# Mutating a minibinder against an Artemia RNase H domain

The target was an RNase H type-1 domain-containing protein from Artemia franciscana, possibly a single domain of it.

Target sequence: MLRVGEIGVPPPWEENRISSRLEFNMDQDTPADLAFCMMMEKEYKGYLPLFTDGSKVDEMKHVGAAFWCPFKNVSKKFKLPPESSVFLAEVYAIKKVLEFIEESVEEDKVIICSDSKSAIQAVVNANTRAKPNRDVLICYIKLQDILKKKKVVIQWIPAHIGSLEMK

Starting binder: MLEEVLQSALNFMTGENTEEEDVSGEDDSEEEEKEFFRKFAKKSKAQAYVRAALAFVRYREAKQ

Backbone model:
Amino acid sequence: MLRVGEIGVPPPWEENRISSRLEFNMDQDTPADLAFCMMMEKEYKGYLPLFTDGSKVDEMKHVGAAFWCPFKNVSKKFKLPPESSVFLAEVYAIKKVLEFIEESVEEDKVIICSDSKSAIQAVVNANTRAKPNRDVLICYIKLQDILKKKKVVIQWIPAHIGSLEMK
Amino acid sequence: MLEEVLQSALNFMTGENTEEEDVSGEDDSEEEEKEFFRKFAKKSKAQAYVRAALAFVRYREAKQ
């Protein structure tokens, strides 16, 4: 457990520069995919979108994690240890997308889309917890480092954002 | 741009040209690992994300 004020962990009273958005368009008359398009063009113009996923796969034993960057044709998928939860898979996906951003993304503005409010909240608030999960804390630290050079937003989106009715 | 994102979506959905890493610590055969990732593709939110990304590309191109 890292203590507040230790080297590399900023105190909780310092400004949290991580922008997280836990709300998505609630207009009942706007299809979710159109709402996403409008959000990107109106609020996040010029941002590179990346998507994260954590899902249970088989008979309750295995969990997978993934991220996808459409505009760079990059995706990575991971099979996690059998005791992993969906929450931990979403955090792992965020960790891996942050590694990708650090290593390979030249763009100055990125938006990470996740359907897990709990993972987003855990990552962005990791500095306020006495015993954060290891990967949660790693994500927080990486985000702080990336924010020195880039604008980063972690945006909650509904799991059915691109769902299509038949046709 | 649309064609490039379509290929990216296909790769994401199918696992073709996608990096797949087994970090489970289990001693899986290559066939067991491939079966997991095939099942994961079906359970993941990939289809929803693909549709959202394609809608965004079309939306952006229509505004140009």

All structures here were modeled, and the effects on binding are estimates drawn from them that no experiment has tested.

## The binder's helices and strand

Mutant 1 changed alanine 52 to tyrosine and phenylalanine 56 to tyrosine in helix 3 of the starting binder. It was predicted to bind more tightly and became the template, the design on which further mutations were made. Ala52 had reached only target Ile161. Tyr52 also lay against target Ala32, Asp33, Phe36, Phe51 and Ile157 and hydrogen-bonded to the Pro158 backbone. Tyr56 kept most of the old ring's contacts. Filling the largely hydrophobic pocket around position 52 probably helped, although neither mutation was tested alone.

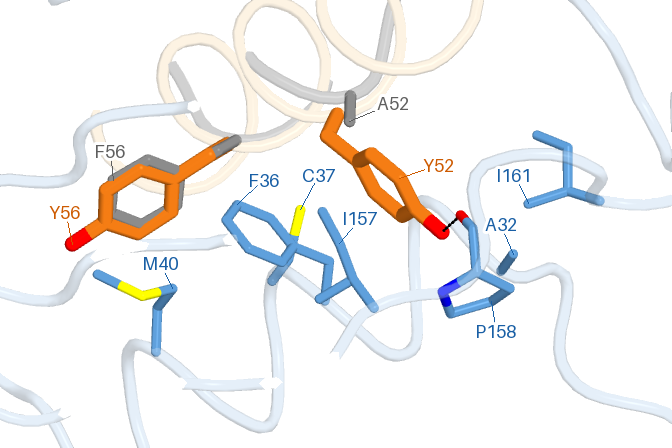
Alanine 52 and phenylalanine 56 to tyrosine (old side chains gray, new orange), with target residues including Phe36, Ile157 and Pro158 in blue. The close-ups each come from a single predicted structure, whose polar contacts are dashed; the text counts only contacts that most of the models share.

Mutant 2, aspartate 22 to asparagine in the strand and valine 57 to alanine in helix 3, was computed to be favorable and replaced the template. Both positions kept their target partners, Lys79 and Phe71 respectively. Binder Tyr49 gained target Ala159 and binder Tyr56 gained target Pro49, but these small shifts did not clearly explain the improvement.

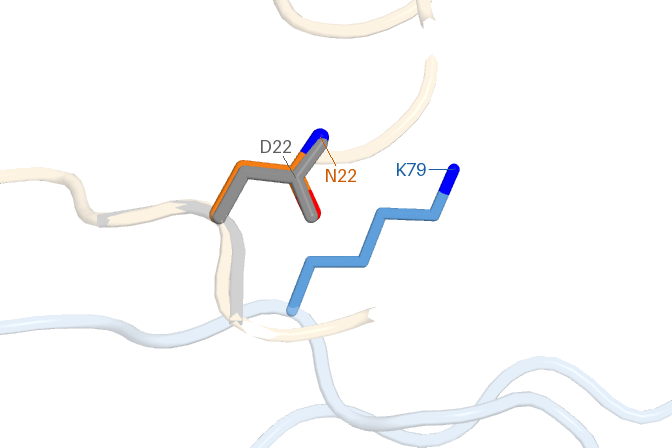
Aspartate 22 to asparagine, beside target Lys79.

In mutant 3, serine 8 to phenylalanine in helix 1 accompanied arginine 60 to isoleucine in helix 3. It was predicted to bind far more weakly and was dropped. Ser8 had hydrogen-bonded to target Trp68 and the Pro70 backbone, which a phenyl ring cannot do. Binder Ala9 and Phe12 also lost target Trp68, suggesting that the added bulk disturbed helix 1. Position 60 stayed against target Phe71.

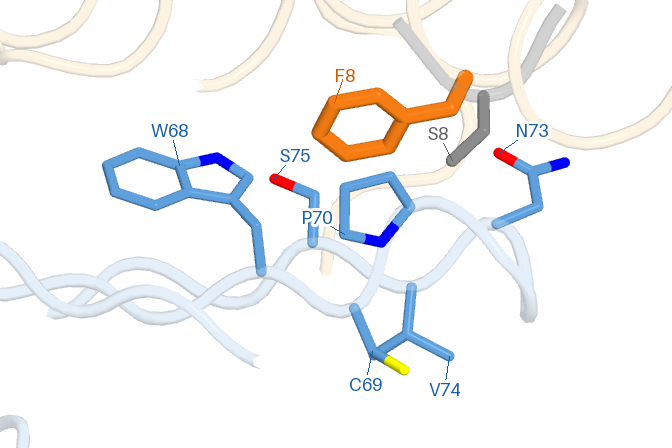
Serine 8 to phenylalanine, near target Trp68, Pro70 and Asn73.

Mutant 4 combined serine 24 to proline, just past the strand, with alanine 53 to isoleucine in helix 3. The pair was computed to be strongly unfavorable, so the template stood. Proline has no amide hydrogen, and the backbone hydrogen bond from position 24 to target Lys79 disappeared. Ile53 added target Pro49, Phe51 and Phe71 to alanine's contacts, but may have crowded binder Tyr52, which lost target Phe51.

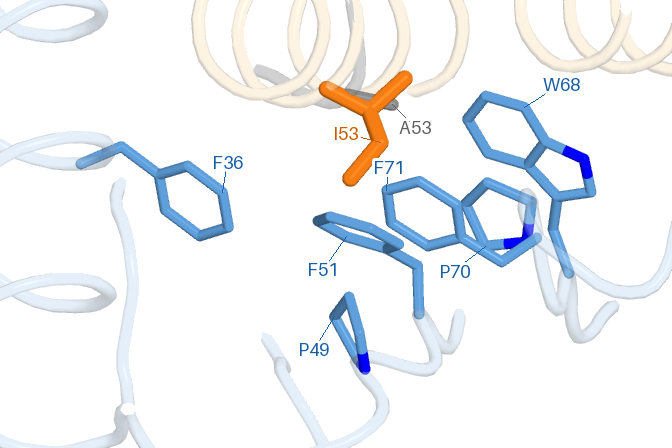
Alanine 53 to isoleucine, among target Phe51, Trp68 and Pro70.

Mutant 5 carried phenylalanine 12 to methionine in helix 1 and tyrosine 52 to valine. Predicted binding was much weaker, and neither was kept. Met12 lost both packing and a backbone hydrogen bond with target Lys77. Val52 reached target Phe36, Phe51 and Ile161 but gave up much of the pocket and the bond to Pro158. Either lost ring could have been responsible.

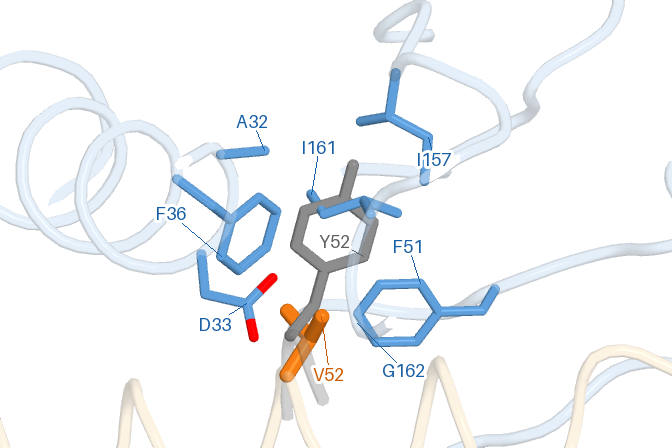
Tyrosine 52 to valine, with target Phe36, Phe51 and Ile161.

Mutant 6, glutamate 20 to tyrosine in the strand plus tyrosine 52 to isoleucine, was predicted to bind about as well as the template, which was retained. Ile52 contacted target Asp33, Phe36, Phe51 and Ile161 without bonding to Pro158, so that bond appeared dispensable. Tyr20 rested on target Lys77, which glutamate had only grazed, and may have offset a loss in the pocket.

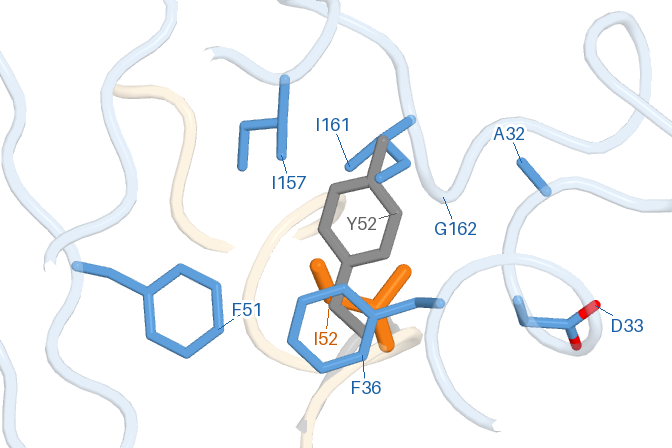
Tyrosine 52 to isoleucine, with target Asp33, Phe36 and Phe51.

## Helix 2 and the target's sheet

Mutant 7 changed glutamate 20 to arginine and, in helix 2, phenylalanine 40 to leucine. It was computed to be neutral and was not adopted. Arg20 remained at the fringe of target Lys77. Leu40 lost target Ala65 and Ala66 but still covered Val57, Gly64 and Lys77, apparently enough of this patch of sheet.

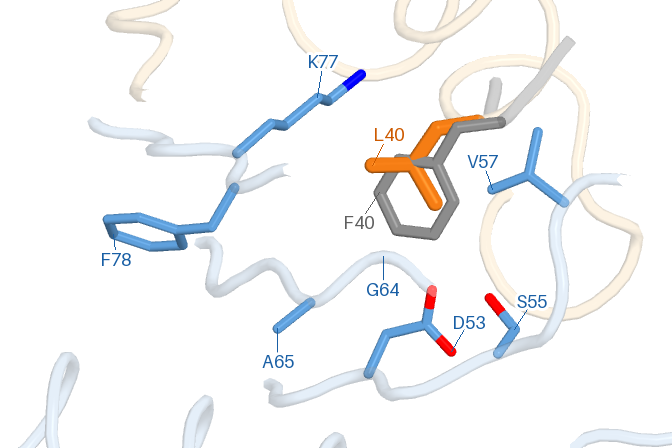
Phenylalanine 40 to leucine, over target Val57, Gly64 and Lys77.

Mutant 8 took the binder's phenylalanine 36 to threonine in helix 2 and alanine 55 to histidine in helix 3. It was predicted to bind much more weakly and was discarded. The ring had spanned target Val57, His62, Val63, Gly64 and Lys79, whereas Thr36 met only target Met60 in an altered pose. His55 gained a hydrogen bond to target Asp33, leaving the lost aromatic packing as the likelier cause.

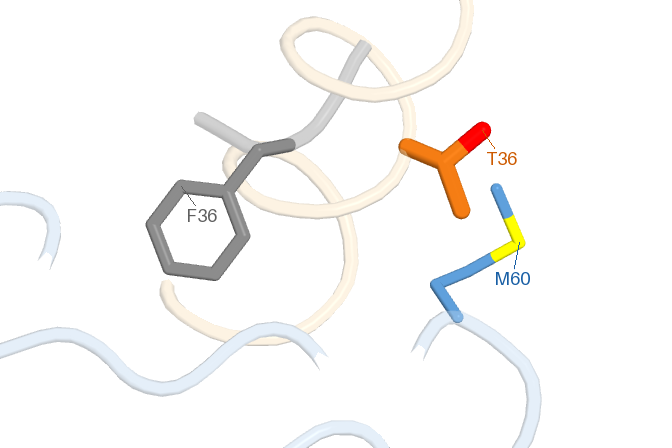
Binder phenylalanine 36 to threonine near target Met60, with the old binder superposed on the new pose.

Alanine 9 to leucine in helix 1 and phenylalanine 40 to alanine made up mutant 9, which was computed to be highly unfavorable and set aside. In the template, Ala9 had sat against target Trp68, and Phe40 over the target's small Gly64, Ala65 and Ala66. The mutant could not be placed reliably, so its contacts were unknown. A methyl group was plausibly too small to replace the ring.

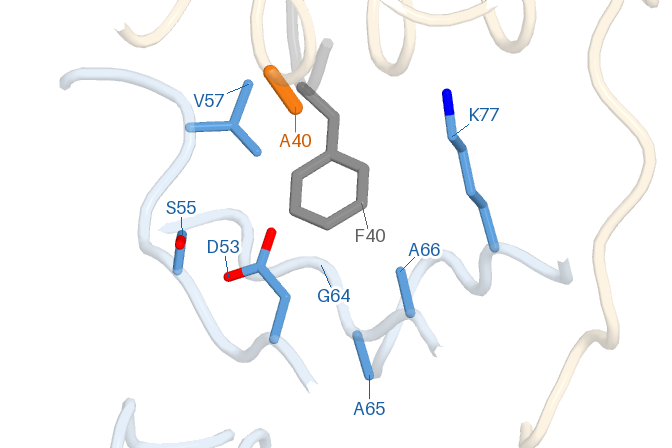
Phenylalanine 40 to alanine, superposed on the template's pose, with target Gly64, Ala65 and Ala66.

Mutant 10 paired valine 5 to leucine in helix 1 with phenylalanine 40 to serine. It too was predicted to bind far more weakly, and the template stayed. Again no dependable binding geometry emerged. Val5 had contacted target Phe71, so its replacement may have contributed, but the results with leucine, alanine and serine together suggested that position 40 needed hydrophobic bulk.

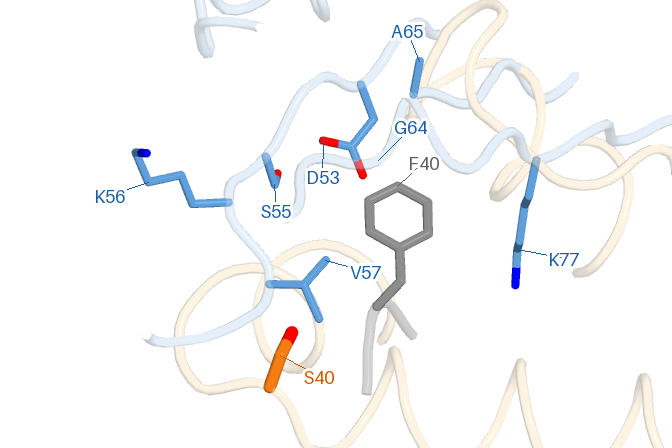
Phenylalanine 40 to serine, superposed on the template's pose, with target Ser55, Val57 and Gly64.

Mutant 11, lysine 39 to histidine with phenylalanine 40 to leucine, left predicted binding essentially unchanged and was not carried forward. His39 leaned on target Val57 as lysine had, and Leu40 again covered target Val57, Gly64 and Lys77. This supported leucine as an adequate substitute for the ring.

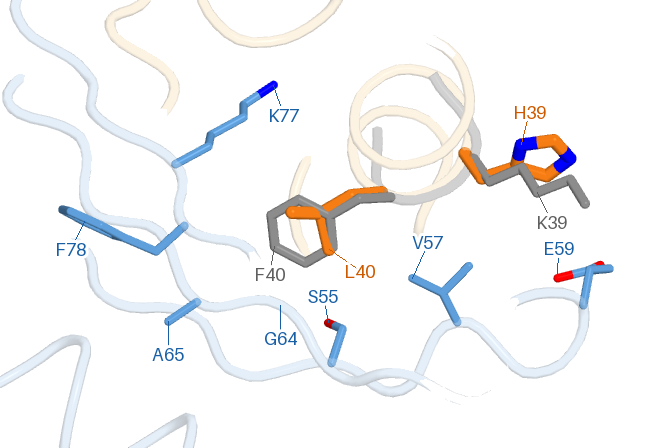
Lysine 39 to histidine and phenylalanine 40 to leucine, around target Val57 and Gly64.

## Helices 1 and 3 and the polar contacts

Mutant 12 joined alanine 9 to leucine with aspartate 28 to glutamine in the loop before helix 2. It was computed to be unfavorable and was dropped. Leu9 scarcely reached target Trp68, and binder Phe12 lost that residue, as though the larger side chain had shifted helix 1. Gln28 reduced a salt bridge with target Lys79 to a hydrogen bond, another possible cost.

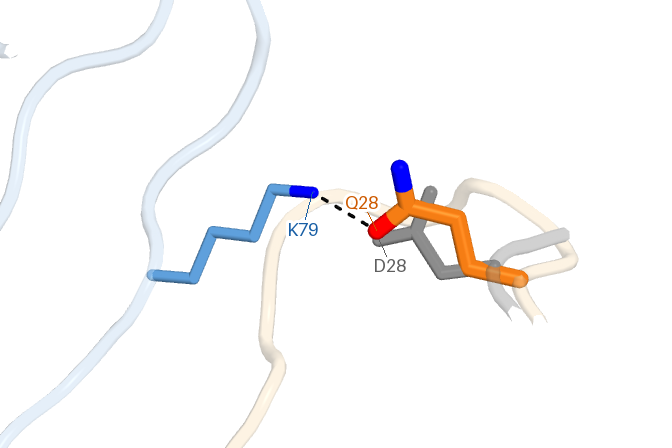
Aspartate 28 to glutamine, beside target Lys79.

For mutant 13, phenylalanine 12 to asparagine came with tyrosine 59 to methionine in helix 3. Much weaker binding was predicted, and the template was kept. Met59 preserved the contacts with target Cys37 and Glu41, but the small, polar Asn12 lost target Trp68 and Lys77. Binder Ser8 also lost its hydrogen bonds. As in mutant 5, this pointed to Phe12 as a likely anchor for helix 1.

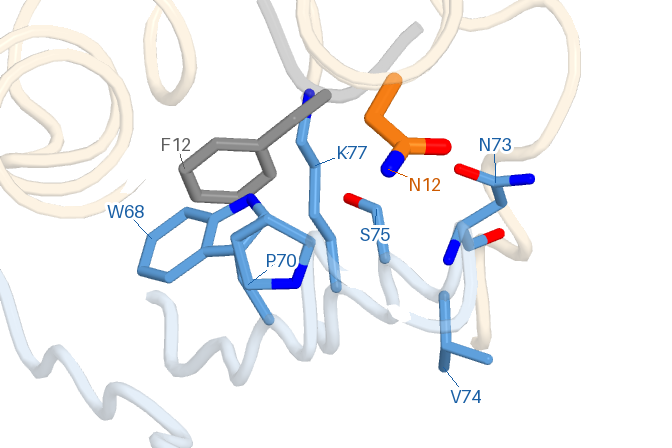
Phenylalanine 12 to asparagine, with target Trp68, Ser75 and Lys77.

Mutant 14, tyrosine 52 to arginine and tyrosine 56 to glycine, was computed to be very unfavorable and was rejected. Arg52 formed a salt bridge with target Asp33 and kept the Pro158 hydrogen bond, but shed most of the pocket's hydrophobic contacts. Gly56 gave up packing against target Phe36, Met40, Pro49 and Phe71 and only brushed Cys37. The new charge pair apparently could not repay so much lost nonpolar surface.

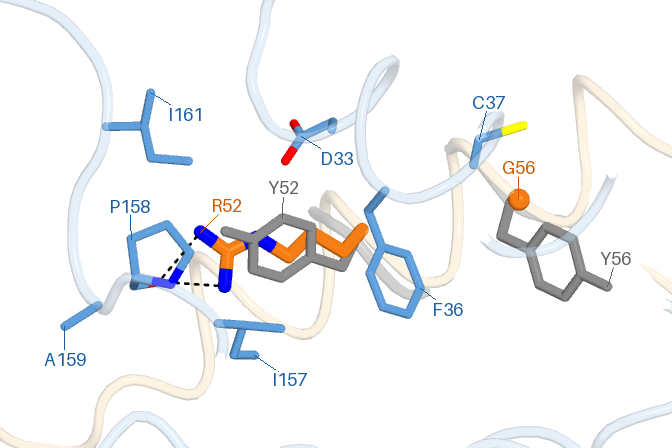
Tyrosine 52 to arginine and tyrosine 56 to glycine, with target Asp33, Phe36 and Cys37.

Mutant 15 introduced alanine 57 to tyrosine and tyrosine 59 to arginine near the end of helix 3. Predicted binding was about level, so the template remained. Tyr57 added target Pro49 and Arg59 made a salt bridge with target Glu41, while binder Val5 and Tyr56 lost target Phe71. The gains and losses may have canceled.

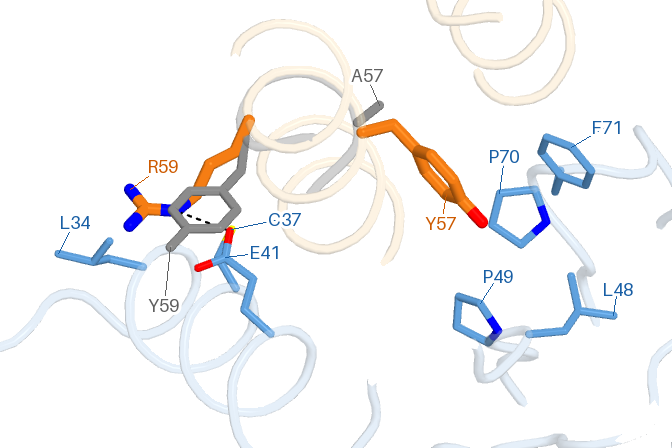
Alanine 57 to tyrosine and tyrosine 59 to arginine, with target Glu41, Pro49 and Phe71.

Near the start of helix 3, mutant 16 changed lysine 45 to tyrosine and alanine 48 to tyrosine. It was predicted to bind more weakly and was not kept. Lys45 had formed salt bridges with target Asp53, Glu90 and Asp115 and a hydrogen bond to the Gly54 backbone. Tyr45 made none of these. Tyr48 added packing against target His160 and Ile161, but leaving the acidic cluster without its positive partner probably mattered more.

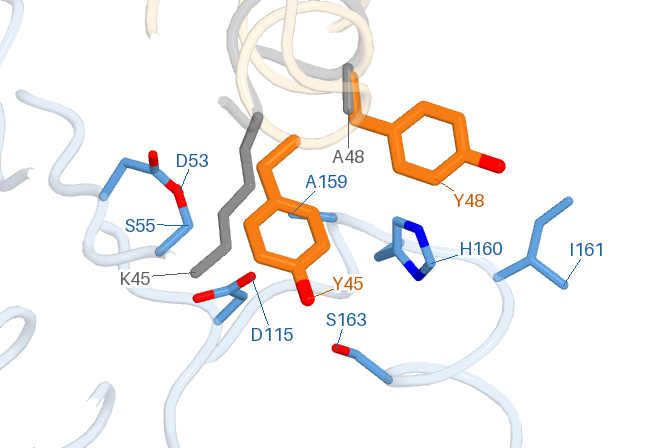
Lysine 45 and alanine 48 to tyrosine, with target Asp53, Asp115 and His160.

Mutant 17, aspartate 28 to glutamate with tyrosine 49 to threonine in helix 3, was computed to be unfavorable and left the template in place. Glu28 preserved the salt bridge to target Lys79. Thr49 still touched target Phe51 and Trp68 but lost Ile157, Ala159 and the hydrogen bond to the Thr52 backbone. Its shorter reach was the more probable explanation.

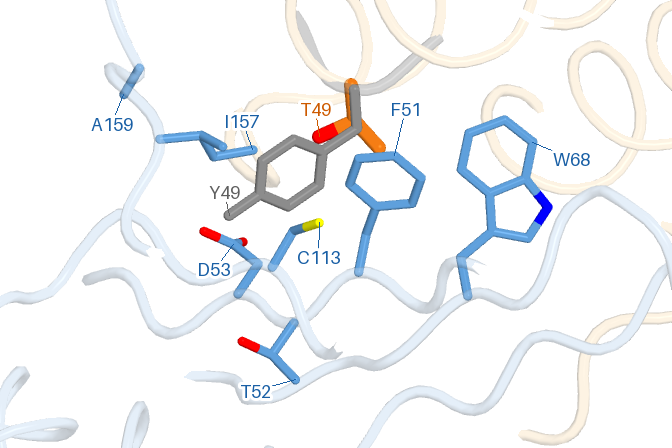
Tyrosine 49 to threonine, with target Phe51, Thr52 and Trp68.

Mutant 18 changed glutamate 19 to tryptophan in the strand and tyrosine 56 to tryptophan. It was predicted to bind much like the template and did not replace it. Trp19 lost the salt bridge to target Lys76 but kept backbone pairing with Ser75 and Lys77, which seemed to matter more. Trp56 covered nearly the same surface as tyrosine, exchanging target Pro49 for Glu41.

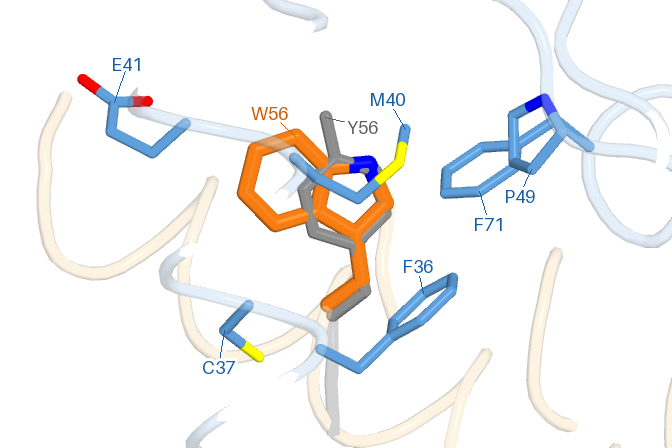
Tyrosine 56 to tryptophan, with target Phe36, Met40 and Phe71.

## The whole interface

The best design was mutant 2, predicted to bind far more tightly than the starting binder. It carried alanine 52 to tyrosine, phenylalanine 56 to tyrosine, aspartate 22 to asparagine and valine 57 to alanine.

Final binder: MLEEVLQSALNFMTGENTEEENVSGEDDSEEEEKEFFRKFAKKSKAQAYVRYALAYARYREAKQ

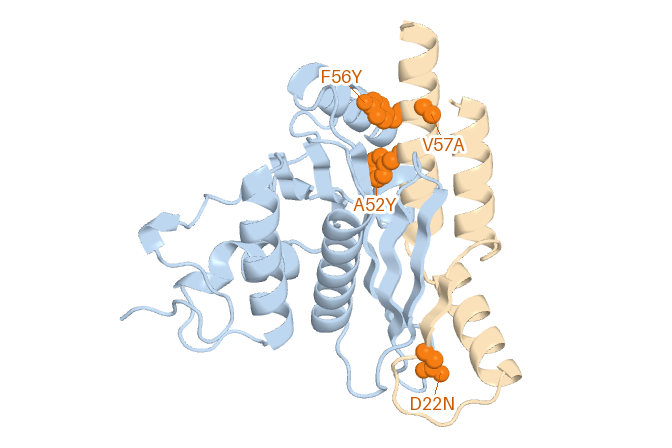
The final complex, with the target pale blue, the binder pale orange and side chains that differ from the start as orange spheres.

Because mutations came in pairs, the preferences of single positions remained inferences. On helix 3, the predictions favored a sizable hydrophobic residue at 52 (tyrosine, or perhaps isoleucine) in the pocket by target Phe36 and Phe51, and an aromatic ring at 56. They also favored tyrosine at 49, reaching the target's Thr52 backbone, and lysine at 45, facing its acidic cluster.

Against the target's sheet, the predictions favored phenylalanine at binder positions 12 and 36, and phenylalanine or leucine at 40. Backbone pairing from binder residues 19 to 24 appeared worth preserving, as did, less certainly, an acid at 28 for target Lys79. Side chains at binder positions 19, 20, 22, 39, 57 and 59 had room to vary.

The changes to avoid, on these predictions, were small or charged replacements for the hydrophobic anchors, loss of the positive charge at 45, proline at 24, and extra bulk at 8, 9 and 53, where small binder residues already fitted against target Trp68.